# Pairing with a strand of a Corchorus TF-B3 domain

An exposed β-strand poses an awkward chemical problem. Its backbone offers hydrogen bonds to any strand that lines up beside it, but water offers them too. A binder has to make the exchange worthwhile by fitting its side chains to a surface that mixes hydrocarbon, polar groups and charges.

Our target is a TF-B3 domain-containing protein from Corchorus, and our binder is a 75-residue miniprotein. All the structures and binding effects here are computed predictions, so they may be mistaken.

The target sequence: MALCSKIIEHDDTGRYLTINQIYTEPFPSAAASGKLRVEDNNGIVWILSYRVKSGGTRVFSGDWPRFVQNYKVKAGNTIVIGMNGTGSTDHKIEVM

The starting binder: MSEIIRRGAKALKRYGTLIIDLEGDKLRLYAAAKNEPPIQFAEFRGPEARRVKALFEEAYSTREGKRRWRELLRQ

The two are predicted to dock like this:
């Protein structure tokens, strides 16, 4: 299971969430963009479109601004994104 | 085991990003600063990896765990 935590910065509370995330990049991972389906604690599924910049940084968009508004995400909060171990949705998301 | 949670919180606070990666029976902890490659700072195997995974899951999923986590980030 992979789990990523980030302390939200002001720049993350708008259109984009930026996460420097390891992909196990030494392995044959070629995806430069994609979509991440994340399920929150209320069972709502958010679709986060992303691009991978050089150096491995992921820039998420898609439903991210709606997530920010729905949960009133602000700088200093911690976002946690992890794998759903047994669920039908690939990932889960939570704001702490 | 509480020591690894403290190290995780310290890494998250210092770098801004903490990554917990479990592949097979090996768990690795990475910290990453903005626009820099992640740096591995811990590794656990077998039953110990599962215990560490559970500790972080508790820290992120329970009311008490979240409270302790936020407190550690303020230190």
């Amino acid at each position: 299971m992979a789990l990523c935590s980030k302390i939200i910065e002001h720049d993350d509370t708008g259109r984009y969430l930026t996460i420097n995330q390891i992909y196990t990049e030494p392995f044959p991972s070629a995806a430069a963009s994609g979509k991440l389906r994340v399920e929150d604690n209320n069972g709502i599924v958010w679709i986060l479109s992303y691009r991978v910049k050089s150096g491995g940084t992921r820039v998420f968009s898609g439903d991210w601004p709606r997530f920010v508004q729905n949960y009133k995400v602000k700088a200093g909060n911690t976002i946690v994104i992890g794998m759903n171990g047994t669920g039908s949705t690939d990932h889960k998301i939570e704001v702490m | 085991m509480s020591e690894i949670i403290r190290r995780g919180a310290k890494a998250l606070k210092r770098y801004g990003t903490l990554i917990i990666d479990l592949e097979g029976d090996k768990l690795r902890l990475y910290a990453a600063a903005k626009n820099e490659p992640p740096i591995q700072f811990a590794e656990f195997r077998g039953p110990e990896a599962r215990r560490v995974k559970a500790l972080f899951e508790e820290a992120y999923s329970t009311r008490e765990g979240k409270r302790r986590w936020r407190e550690l980030l303020r230190q």

In the starting model, binder G16, L18, I20 and L22 form backbone hydrogen bonds with target I7, S5, L3 and M1, respectively. A binder loop reaches target N20 and E9, and two binder helices lie against target M96. We compare each candidate with the running best, which begins as this design.

## The first helix and the pairing strand

We start with K13L, in the binder's first helix, where the lysine only grazes target I7. Predicted affinity is lower. Leucine makes no more of that contact, and binder Y60 loses its packing against target M96. A hydrophobic side chain probably has little to bury here.

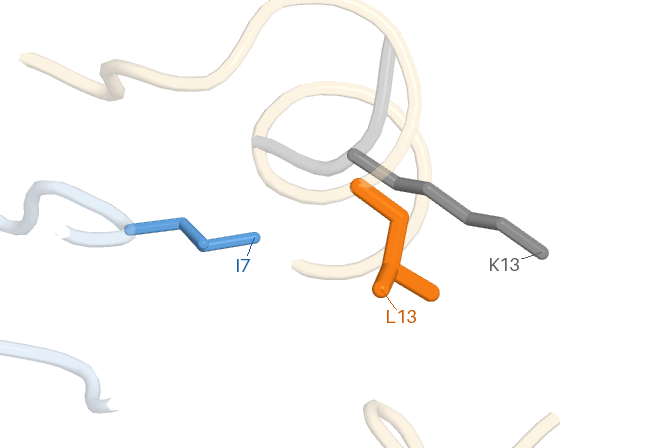
K13L beside target I7, with the old side chain in gray, the new one in orange and target residues in blue. Here and below, any dashes link polar atoms that lie close in one sampled model; some don't hold up in repeat predictions, and the text doesn't count them.

Next is D21Q, on the binder's first strand. The aspartate has only glancing contact with target M1, A2 and T24. This candidate has lower predicted affinity. Glutamine brushes target M1, T24 and E25, and binder K34 gains a salt bridge to target D11. Removing the negative charge is apparently not enough, perhaps because glutamine finds no firm partner.

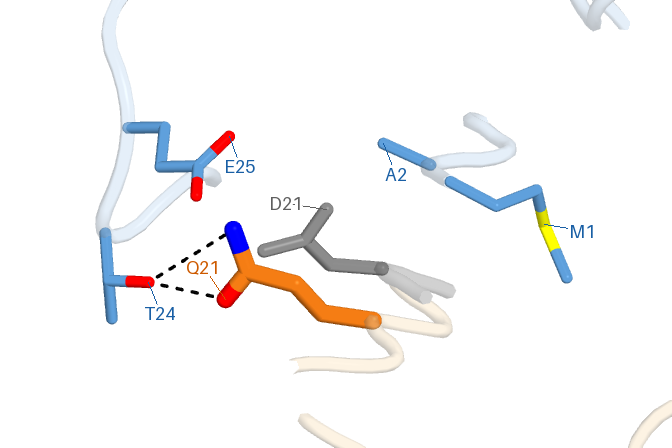
D21Q with target M1, A2, T24 and E25.

Along the same strand we try L18A, at the leucine whose backbone bonds to target S5. Predicted affinity is much lower. The candidate cannot be placed reliably on the target, so we have no new contacts to read. One possibility is that the leucine side chain holds the strand in shape for pairing.

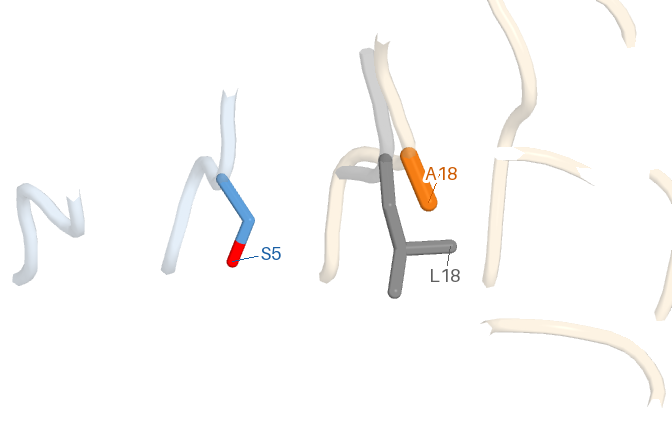
L18A, laid onto the earlier design's pose, with target S5.

What about L18M, at that same partner of target S5? Predicted affinity comes out lower, though by less than with alanine. The backbone hydrogen bond remains. Methionine keeps the hydrophobic bulk, but its flexible, unbranched chain may support the strand less well than leucine does.

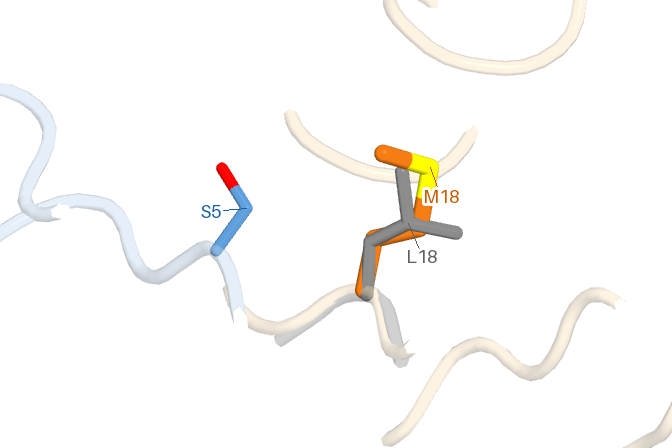
L18M with target S5.

## Around target I22

The next candidate combines D21I and P37E. The aspartate skims target M1, A2 and T24, while the proline, in a binder loop, just reaches target N20. Predicted affinity is much higher, and both changes enter the running best.

I21 lightly touches target M1, A2, I22 and Y23, and E37 has no lasting contact. Binder E57 loses its packing on target M1. The salt bridge from binder K34 to target D11 appears, but it also appeared with K13L and D21Q, so it can hardly explain the gain alone. Isoleucine favors strands and suits nonpolar neighbors better than aspartate or glutamine would. That is a plausible reason, but we cannot divide the credit between the two changes.

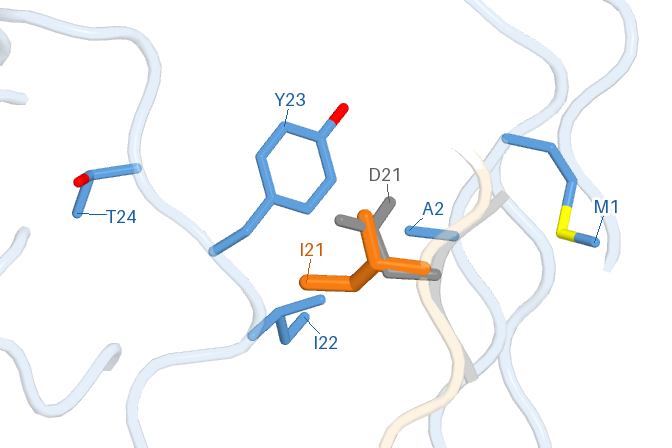
D21I with target M1, A2, I22, Y23 and T24.

Now consider I19F, on the binder's pairing strand, where the isoleucine packs against target I22. Predicted affinity is higher, so we carry this change forward. The phenylalanine lies against target C4, I19, N20, I22 and F27, and binder I21 now packs against target A2. The broad ring seems to fill a largely hydrophobic patch that isoleucine reaches only at its edge.

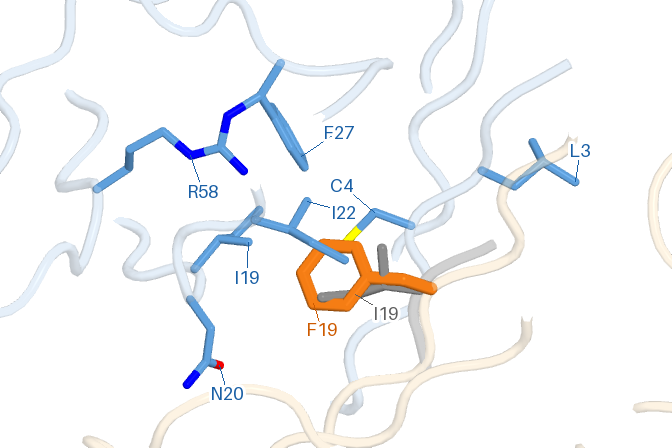
I19F with target L3, C4, I19, N20, I22, F27 and R58.

Y30Q and E57S come together. The tyrosine, on the binder's second strand, rests on target I22, and the glutamate, in its second helix, rests on target M1 in the running best. The pair gives much lower predicted affinity. Q30 packs against target Y23 instead, S57 has no steady partner, and binder F19 and E36 lose their contacts with target N20. Both changes remove cover from a hydrophobic target residue, so either could be responsible.

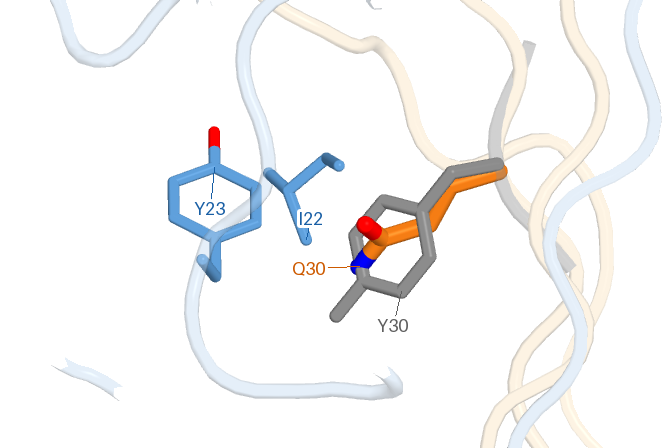
Y30Q with target I22 and Y23.

## Side chains along the target's first strand

Back in the binder's first helix, we make L12I. The leucine lies across target S5, K6 and I7. Predicted affinity is much lower. Isoleucine touches the same residues, but binder K34 loses its salt bridges to target E9 and D11, and binder E36 loses its backbone hydrogen bond to target N20. Branching next to the backbone is less comfortable in a helix, and it may shift how the binder sits.

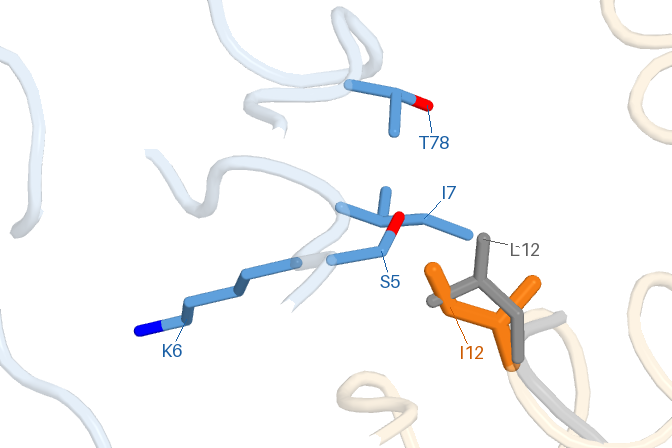
L12I with target S5, K6, I7 and T78.

Y60L is in the binder's second helix. The tyrosine packs against target L3, V80 and M96 and forms a hydrogen bond with target S5. Here predicted affinity is higher, and L60 joins the running best. Leucine keeps target L3 and M96 while giving up V80 and the hydrogen bond, and binder P38 gains contact with target Q21. The contacts do not readily explain the gain. Perhaps the smaller side chain lets the surfaces settle together more easily.

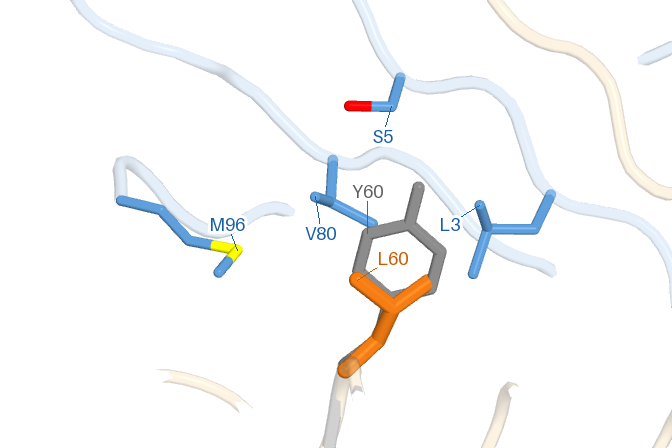
Y60L with target L3, S5, V80 and M96.

Then we pair I20M with R28Y. Binder I20 packs against target M1 and L3 and bonds to the backbone of L3. R28, on the second strand, forms a salt bridge with target E25. Predicted affinity turns out much lower. M20 bonds to the backbone of target A2 and L3 but no longer packs against M1, and Y28 makes no steady contact. Binder T17 and P38 also lose hold of target N20. The lost salt bridge and the altered strand packing are both reasonable suspects.

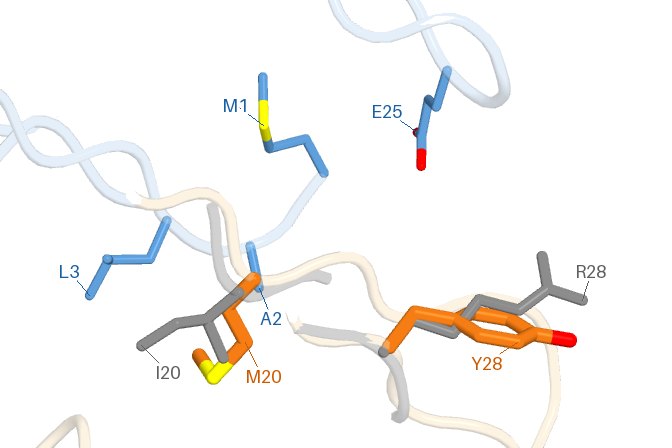
I20M and R28Y with target M1, A2, L3 and E25.

L12F puts a ring in place of the binder leucine that covers target S5, K6 and I7. The result is much lower predicted affinity. Phenylalanine keeps those contacts and adds target T78, yet binder I20 and L22 come away from target M1, and binder T17 loses its hydrogen bond to target N20. As with isoleucine, a different shape here seems to disturb the fit some distance away.

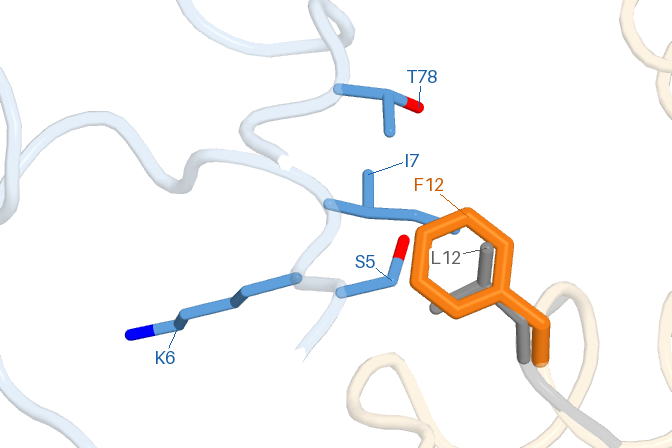
L12F with target S5, K6, I7 and T78.

K13E reverses the charge of the binder lysine at the fringe of target I7. Predicted affinity is much lower. Glutamate grazes I7 just as lysine does, so the contacts offer no explanation. Longer-range electrostatics might, since target E9 and D11 are acidic. That would fit a loss on removing the positive charge with leucine and a larger loss on reversing it.

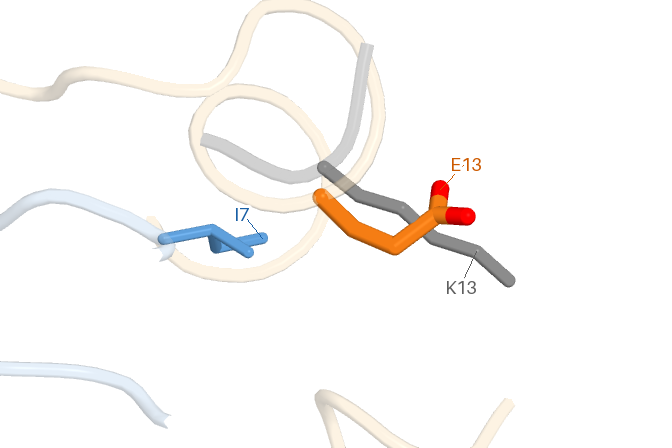
K13E with target I7.

## The paired strands and their neighbors

We return to L18A, now on the current running best, where the leucine backbone still bonds to target S5. Again, predicted affinity is much lower. This time we can see that the backbone bond survives, while binder T17 and F19 lose contact with target N20 and binder I21 moves from target E25 to Y23. Together with L18M, this suggests that leucine helps position its neighbors on the strand.

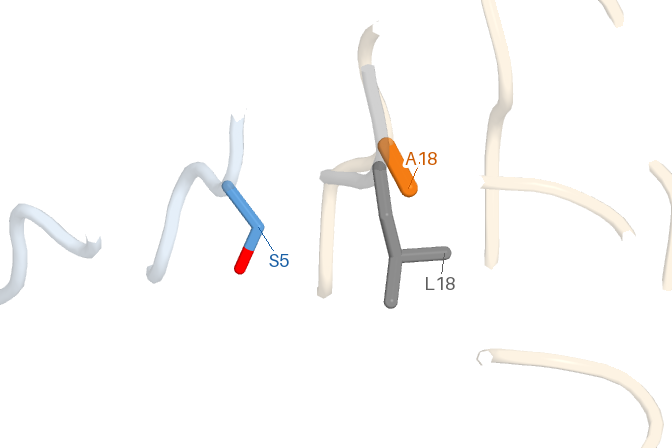
L18A with target S5.

I21A and E23K both lie on the binder's first strand. The isoleucine now packs against target I22 and E25, and the glutamate sits close to the like charge of target E25. For this candidate, predicted affinity is much lower. A21 only skims target M1, A2 and E25, and K23 approaches E25 without forming a salt bridge. Binder I20 and L22 also lose their packing on target M1. Lost bulk at position 21 may outweigh any relief of repulsion, although neither change is tested alone.

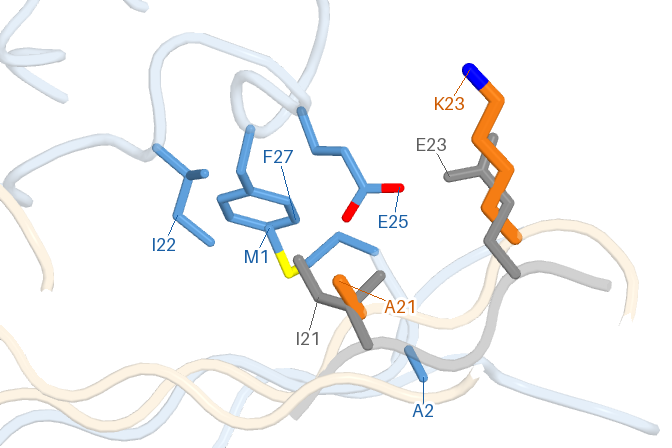
I21A and E23K with target M1, A2, I22, E25 and F27.

Another pairing is F19I with W69F. Binder F19 covers target C4, I19, N20 and I22, while W69, in the third helix, lies on target M96. Predicted affinity is lower. The restored isoleucine packs only against target I22, whereas F69 keeps its contact with M96. The loss agrees with the earlier gain from I19F, though the smaller ring at position 69 may contribute too.

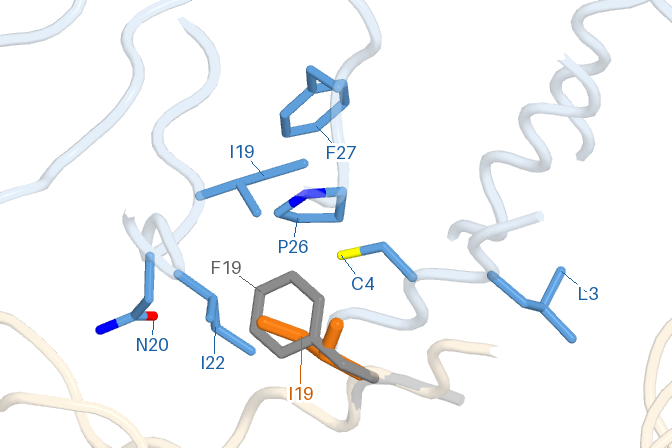
F19I with target L3, C4, I19, N20, I22, P26 and F27.

With L12Q, the binder leucine over target S5, K6 and I7 becomes polar. Predicted affinity is much lower. Glutamine keeps only I7, and the binder loses contacts with target M1, N20 and E25. Taken with isoleucine and phenylalanine, this suggests that the site needs both the shape and the hydrophobicity of leucine.

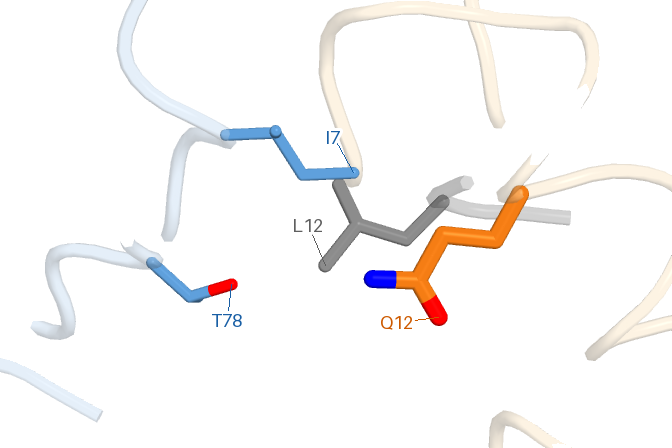
L12Q with target I7 and T78, the old binder laid onto the new pose.

## The whole interface

The best design overall carries I19F, D21I, P37E and Y60L. Its modelled interface is confident, and its predicted affinity is much higher than that of the starting binder.

Its sequence: MSEIIRRGAKALKRYGTLFIILEGDKLRLYAAAKNEEPIQFAEFRGPEARRVKALFEEALSTREGKRRWRELLRQ

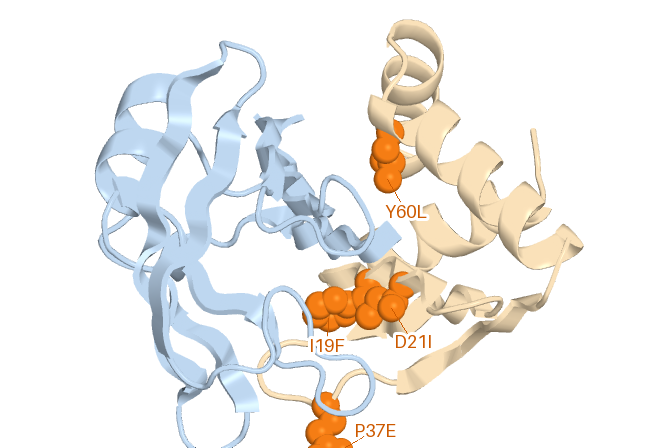
The final complex, with the target in pale blue, the binder in pale orange and side chains that differ from the start as orange spheres.

So what does this target want? The predictions favor a binder strand that pairs with the target backbone from M1 to I7, with leucine at binder position 18 and an aromatic ring at 19 reaching the patch around target C4, I19 and I22. They favor leucine at binder position 12 against target S5 to I7, lysine at 13, and leucine over tyrosine at 60, against target L3 and M96.

With less certainty, because the evidence comes from paired changes, they favor isoleucine at binder positions 20 and 21, with E37 accompanying I21. The same caution applies to keeping binder R28 opposite target E25, Y30 on target I22, E57 on target M1 and W69 on target M96.

The predictions argue against reshaping binder L12, trimming L18 or placing an acid at position 13. They also caution against judging a change by one added contact, since a new salt bridge or a larger ring can come with lower predicted affinity for the binder as a whole.